# A helical minibinder against an Elizabethkingia DUF7352 protein

The surface that this binder covers on the DUF7352 domain-containing protein from Elizabethkingia is made of strands bearing aromatic and aliphatic side chains, bordered by loops rich in polar groups. The binder is a helical protein of 93 residues. None of its versions was made or assayed, so all structures and binding effects are predictions.

Target sequence: MQTIHKYPLKLQSRQQVDIPYPANIIKADVQNGNIFIWAICNPSFEPVTKIIEMFGTGEKMENAVRNHIDTVQVNSFVWHIFEKSH

Starting binder: MRAYREIKALHEEFEGNPNATKEENLEYVRRLRGIAKEALVIARERGASEDVQEKLVEIIQKAEEALKKRKPIQRIELAFMLFHVVKVLESLQ

Here is the predicted structure of the unmutated complex.
Amino acid sequence: MQTIHKYPLKLQSRQQVDIPYPANIIKADVQNGNIFIWAICNPSFEPVTKIIEMFGTGEKMENAVRNHIDTVQVNSFVWHIFEKSH
Amino acid sequence: MRAYREIKALHEEFEGNPNATKEENLEYVRRLRGIAKEALVIARERGASEDVQEKLVEIIQKAEEALKKRKPIQRIELAFMLFHVVKVLESLQ
């Protein structure tokens, strides 16, 4: 049975997060001073490793296939959160 | 690059101290100000975009105000300020 779990992110340009299949990431946001992603998962299924990247506005990005998850903002600081394709 | 190693170390120290005191917060801010000033010099020398330079100026000004008033910067905002300088220096080396 599917559910939605949240997973904390570190402030890193690139990180790995293990999420049970199907590991469909649906949102990123800031809560209580921390950044999280929310994903659809089935806790009884095998985890999928997701590669998460963070870019600032105007930052150079190497060409790659990425899915935009969300954009988070605290005051004037904006971070665009992406999932890099396998 | 020395500035990149300094900001990476500061970022890691900050992340490893989730319950920083006011005095610890302001010390992180003082170190961030110094490194951000170095980053601005490097960014100007290497022709970084105006947006990058303006954000660094903003970070320096916020740090200077916090130090002058002895008022700590909220954790998530300081975390974002530190991370921004990490990203800038990473891109410039």

The target's strands present Met54, Val74, Phe77 and Trp79. The surrounding loops supply Leu11, Gln12 and Ser13, the stretch from Thr57 to Glu59, and a turn at Asn75 and Ser76. The binder lays helix 4 across this patch, while helix 3 meets Ser76 and Phe77. Each trial makes one swap in the running best, which at first is the starting design.

## Trial 1: Ala79Gly

Ala79, in binder helix 4, only grazes the target's Leu11. Swapping it for glycine leaves the prediction essentially unchanged, and alanine stays. The glancing contact persists, while binder Phe83 gains contact with target Ser13 and binder Glu90 loses its hydrogen bond to that serine. The methyl group appears to contribute little.

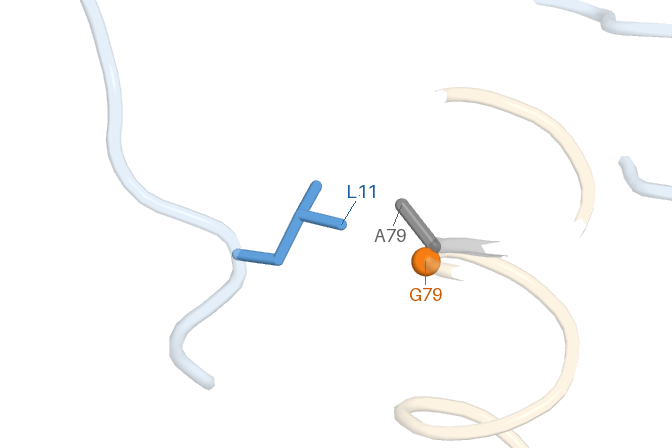
Ala79Gly beside target Leu11, with the old side chain in gray, the new residue in orange and the target in blue. Each close-up shows one of several predicted models, with close polar atoms joined by dashes; some don't hold up in repeat predictions, and the text doesn't count them.

## Trial 2: His11Met

The binder's His11, in helix 1, lies just within reach of the target's Leu11. Methionine here comes out level in the prediction and is not kept. It does settle against Leu11, but a little more nonpolar contact at this edge seems to be worth little.

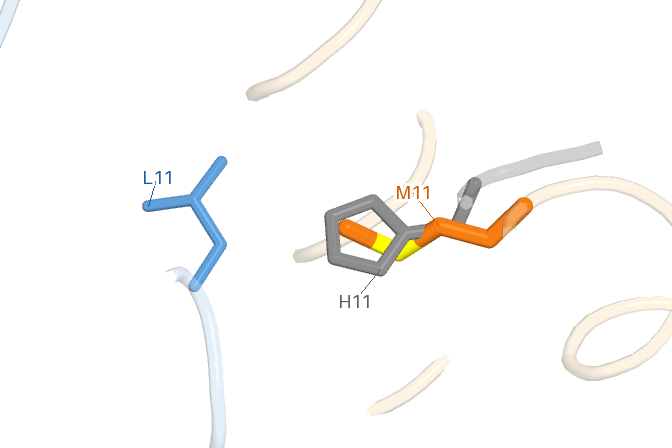
His11Met with the target's Leu11.

## Trial 3: Phe80Thr

Phe80 projects from helix 4 among the target's Leu11, Ile35, Val74, Phe77 and Trp79. Its swap to threonine is strongly disfavored by the calculation, and phenylalanine stays. The variant cannot be placed reliably on the target, so its contacts are unknown. A short, branched side chain probably fails to reach across the space that the ring occupied.

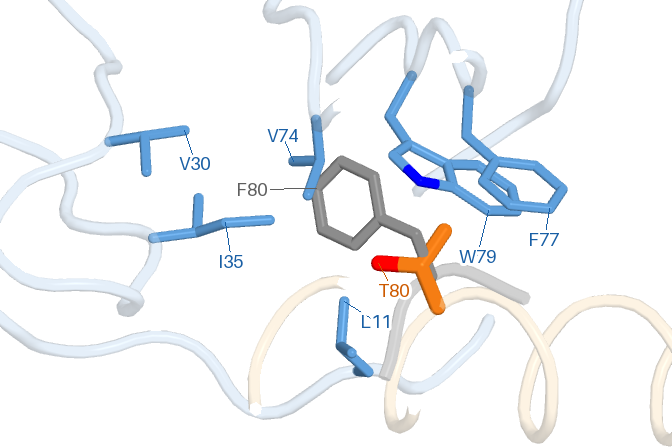
Phe80Thr among target Leu11, Val30, Ile35, Val74, Phe77 and Trp79.

## Trial 4: Lys55Tyr

Lys55, in helix 3, hydrogen-bonds to the side chain and backbone of target Ser76 and rests against Phe77. With tyrosine, predicted binding is about the same, and the running best stands. The ring gives up those hydrogen bonds but contacts target Thr57 and Phe77. Binder Asp51 now meets target Gly58, and binder Glu58 and Lys62 meet Phe77, while binder Glu90 loses its bond to Ser13. Added packing may offset the polar losses.

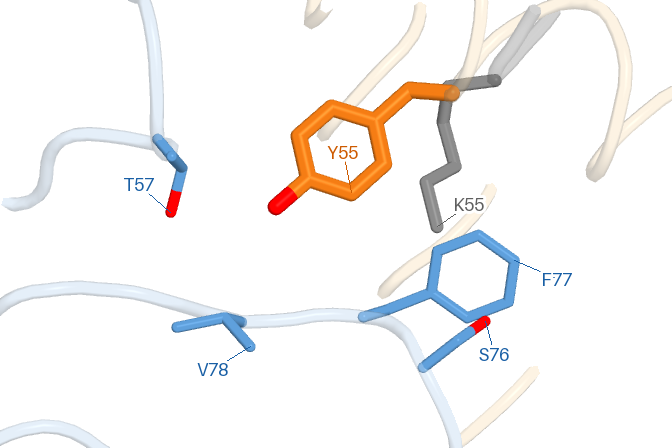
Lys55Tyr with target Thr57, Ser76, Phe77 and Val78.

## Trial 5: Phe83His

Phe83, a turn along helix 4 from Phe80, lies against the target's Leu11, Gln12, Met54 and Trp79. The histidine variant is a much poorer predicted binder and is dropped. No dependable arrangement of the complex emerges. A smaller, more polar ring is plausibly a poor match for these largely nonpolar neighbors.

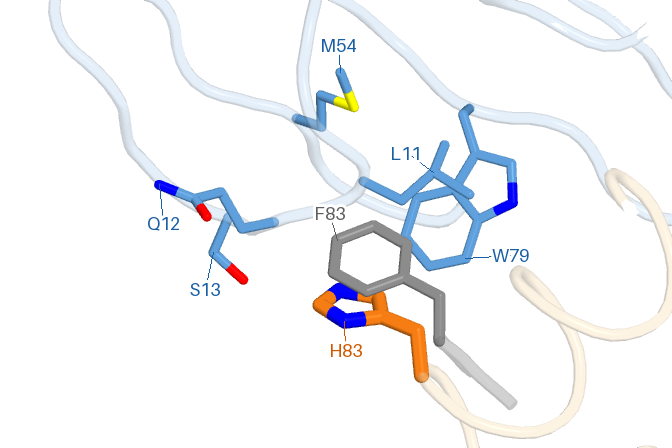
Phe83His with target Leu11, Gln12, Ser13, Met54 and Trp79.

## Trial 6: Phe80Asp

Aspartate replaces the Phe80 ring in the cluster around target Val74, Phe77 and Trp79. It comes out behind in the prediction and is not carried forward. Asp80 contacts Val74, Asn75 and Phe77, and hydrogen-bonds to Trp79 and to the backbone of Ser76 and Phe77. However, it misses Leu11 and Ile35, and binder Lys55 and Glu58 lose their bonds to Ser76. These losses, with the cost of partly burying a charge, probably outweigh the new bonds.

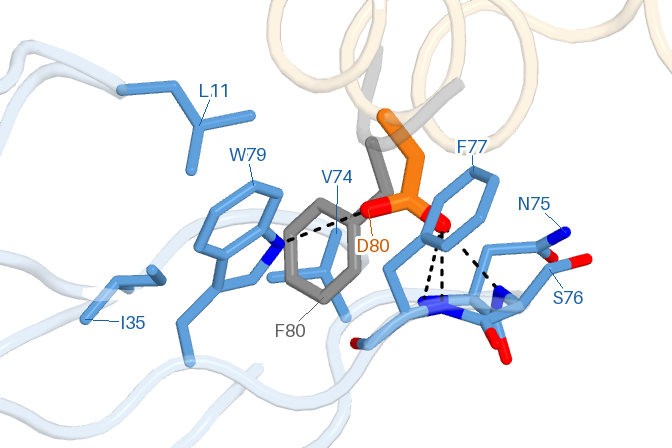
Phe80Asp with target Leu11, Ile35, Val74 through Phe77, and Trp79.

## Trial 7: Phe83Trp

This swap enlarges the helix 4 ring that touches target Leu11, Gln12, Met54 and Trp79. The calculation disfavors it, so Phe83 remains. Tryptophan keeps most of these neighbors but trades Met54 for Ser13. Taken with the histidine result, this suggests a site suited to the size and nonpolar character of a phenyl ring.

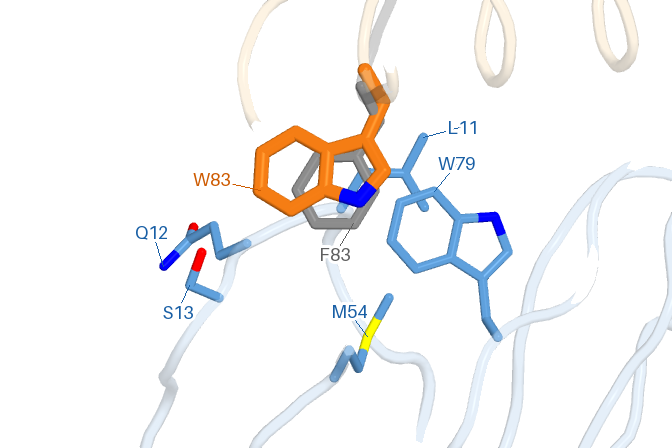
Phe83Trp against target Leu11, Gln12, Ser13 and Trp79.

## Trial 8: Met81Asp

Met81, in helix 4, leans on the target's Phe77. Aspartate in its place gives a poorer predicted binder, and methionine is retained. The shorter side chain scarcely reaches the ring. A flexible, nonpolar group likely covers this aromatic surface better than a carboxylate, which prefers water.

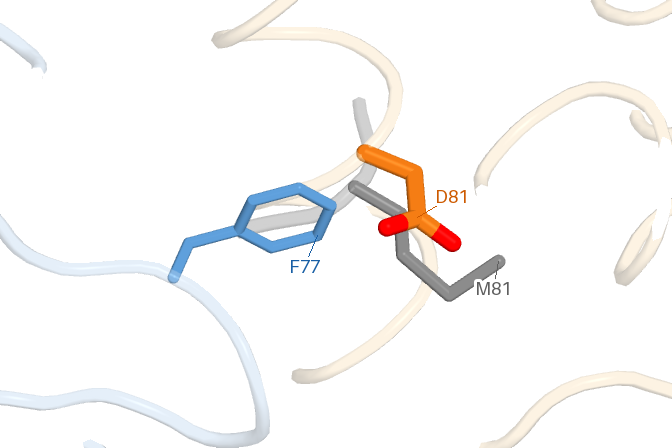
Met81Asp next to target Phe77.

## Trial 9: His11Asn

Asparagine replaces binder His11, which makes only marginal contact with target Leu11. The calculation favors neither version, and the running best is unchanged. Asn11 holds no lasting contact with the target, although binder Glu77 now touches target Phe77. Histidine apparently supplies little that could be lost.

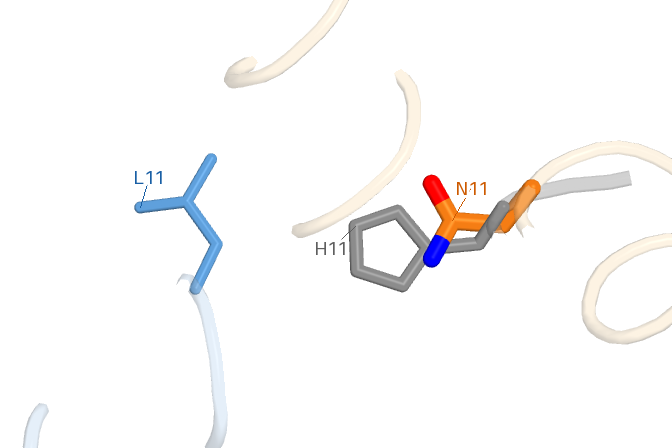
His11Asn and the target's Leu11.

## Trial 10: Lys87Ser

Lys87, in helix 4, forms a salt bridge with target Glu59, hydrogen-bonds to Ser13 and the Met54 backbone, and lies along Ser13 and Trp79. Serine comes out behind in the prediction, so lysine stays. The variant's position on the target is uncertain. Short and uncharged, serine presumably cannot replace a chain that passes over Trp79 to deliver a positive charge to Glu59.

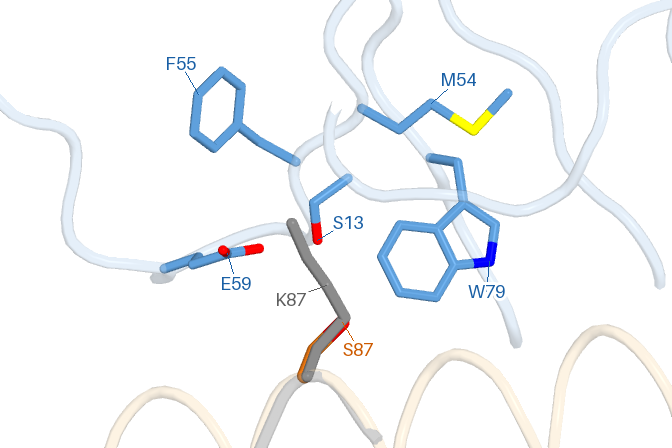
Lys87Ser, with the variant laid onto the earlier design's pose, near target Ser13, Met54, Phe55, Glu59 and Trp79.

## Trial 11: His84Tyr

His84, in helix 4, only brushes the target's Phe77 and Trp79. The tyrosine variant is a better predicted binder and becomes the running best. Tyr84 packs against both rings. Its greater length probably closes a gap and brings aromatic surfaces together.

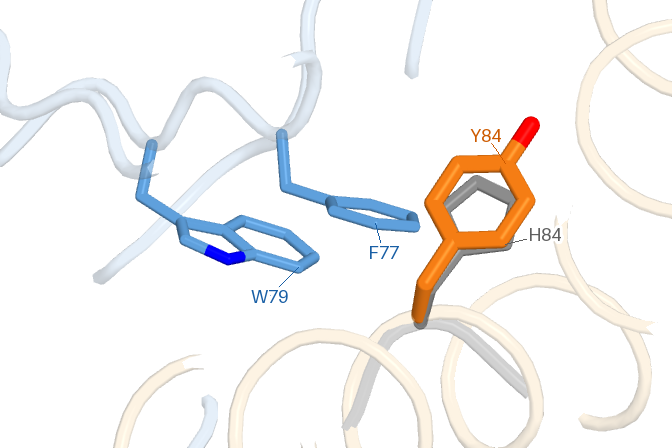
His84Tyr with target Phe77 and Trp79.

## Trial 12: His11Arg

In the design carrying Tyr84, binder His11 still just skims target Leu11. The swap to arginine is favored by the calculation and is carried forward. Arg11 hydrogen-bonds to the backbone of Leu11, while binder Phe83 loses contact with target Met54. A long hydrogen-bond donor seems to be what counts, since methionine's side chain cannot donate and asparagine's is probably too short.

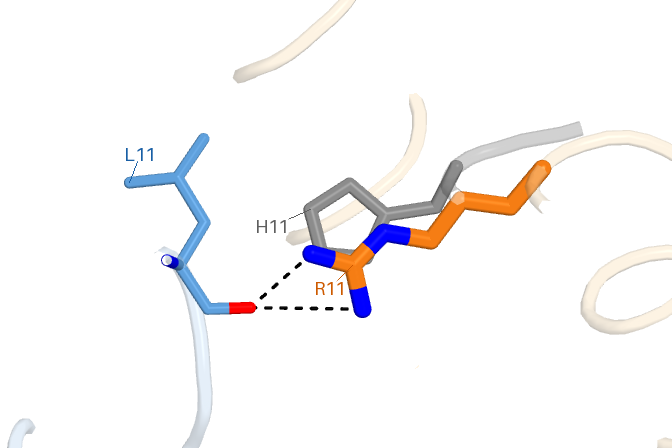
His11Arg beside target Leu11.

## Trial 13: Tyr84Glu

Tyr84 of helix 4 rests on target Phe77 and Trp79. Glutamate here comes out far behind in the prediction, and tyrosine is kept. Glu84 makes no consistent contact with the target. The likely cause is the loss of aromatic packing, together with a charge for which these rings offer no complement.

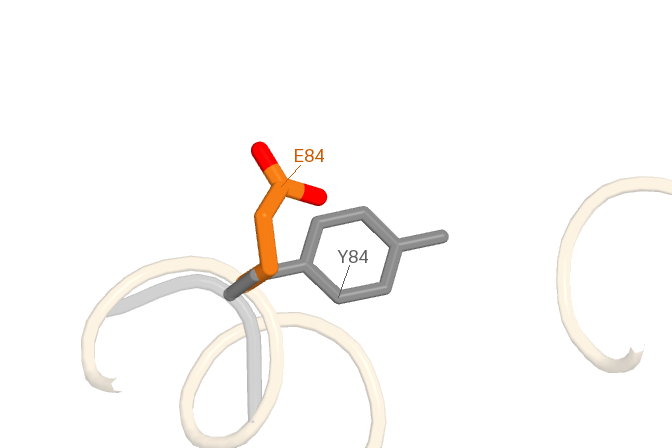
Tyr84Glu, with the old binder laid onto the new pose and no target residue near enough to draw.

## Trial 14: Phe80Asn

With Arg11 and Tyr84 in place, binder Phe80 still contacts target Leu11, Ile35, Val74, Phe77 and Trp79. Asparagine is strongly favored by the calculation and joins the running best. Asn80 gives up Ile35, stays against Leu11, Val74 and Phe77, and hydrogen-bonds to Trp79.

A neutral amide can plausibly satisfy the indole NH without the burial cost of aspartate's charge, and it reaches farther than threonine. Those two swaps were made before Arg11 and Tyr84 were present, however, so the comparison is imperfect.

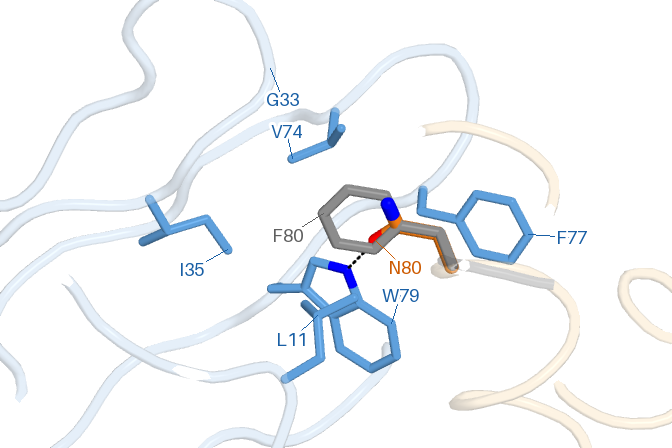
Phe80Asn among target Leu11, Gly33, Ile35, Val74, Phe77 and Trp79.

## Trial 15: Lys62Arg

In the running best, Lys62 of helix 3 hydrogen-bonds to target Ser76. Arginine makes no clear difference to predicted binding, and lysine stays. Arg62 finds no stable partner on the target, while binder Glu77 gains contact with target Asn75. The lost bond may be dispensable because other helix 3 residues also engage Ser76.

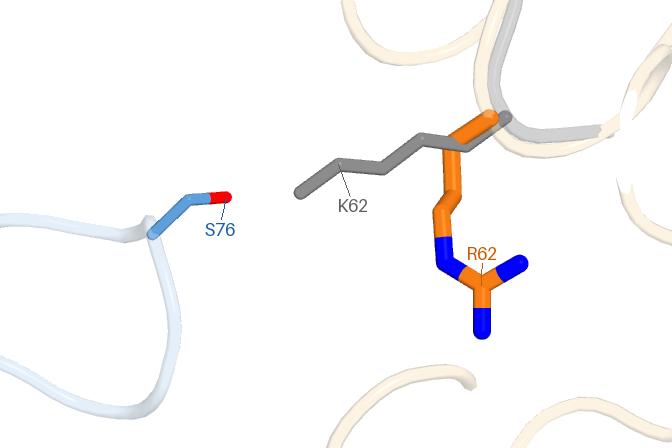
Lys62Arg near target Ser76.

## Trial 16: Asp51Asn

Asp51, early in helix 3, sits against target Thr57. Its neutral counterpart, asparagine, ties with it in the prediction and is not adopted. The Thr57 contact is preserved, which suggests that it does not depend on charge.

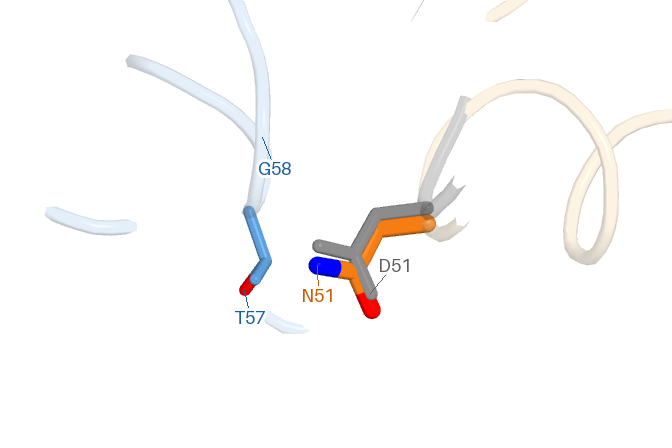
Asp51Asn with target Thr57 and Gly58.

## Trial 17: Asn80Ala

Binder Asn80 touches target Leu11, Val74 and Phe77 and hydrogen-bonds to Trp79. Alanine yields a far poorer predicted binder, so asparagine remains. Ala80 reaches only Phe77. The benefit of asparagine therefore seems to come from its own packing and hydrogen bond, and not simply from removing a bulky ring.

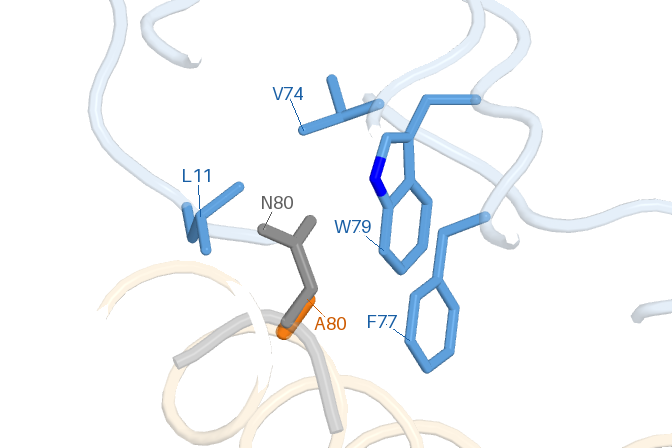
Asn80Ala with target Leu11, Val74, Phe77 and Trp79.

## The final design and what the target wants

The best design overall is that of trial 14, which carries His11Arg, Phe80Asn and His84Tyr. It is a far better predicted binder than the starting design, and its interface is modelled with confidence.

Final binder: MRAYREIKALREEFEGNPNATKEENLEYVRRLRGIAKEALVIARERGASEDVQEKLVEIIQKAEEALKKRKPIQRIELANMLFYVVKVLESLQ

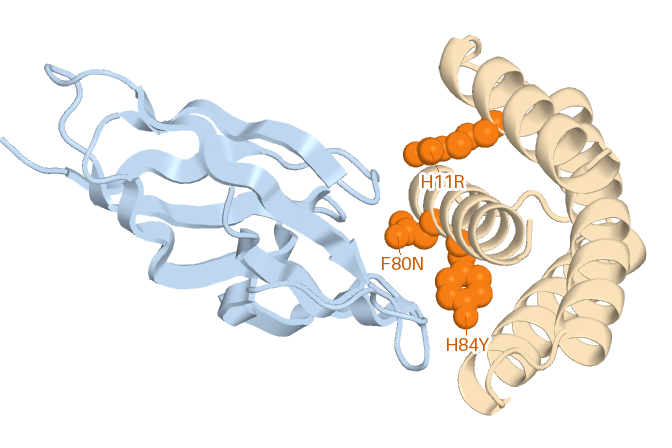
The whole final complex, with the target in pale blue, the binder in pale orange and the side chains that differ from the start as orange spheres.

The predictions favor an interface carried by binder helix 4, gathered around the target's Phe77 and Trp79. At position 80 they prefer asparagine, a neutral amide that both packs and hydrogen-bonds to Trp79. Around it they favor nonpolar and aromatic cover: methionine at 81 on Phe77, phenylalanine at 83 between the Leu11 loop and Trp79, and tyrosine at 84 against both target rings. Position 87 is best served by a long, positive side chain reaching target Glu59.

At the rim, arginine at binder position 11 is favored, apparently for reaching the target backbone. Helix 3 meets Thr57, Ser76 and Phe77 but tolerates the swaps tried at 51, 55 and 62, as helix 4 tolerates glycine at 79.

The predictions argue against acidic side chains at 80, 81 or 84, threonine or alanine at 80, histidine or tryptophan at 83, and shortening Lys87 to serine. Within this aromatic patch, they favor a polar group when it is uncharged and can reach a hydrogen-bond partner.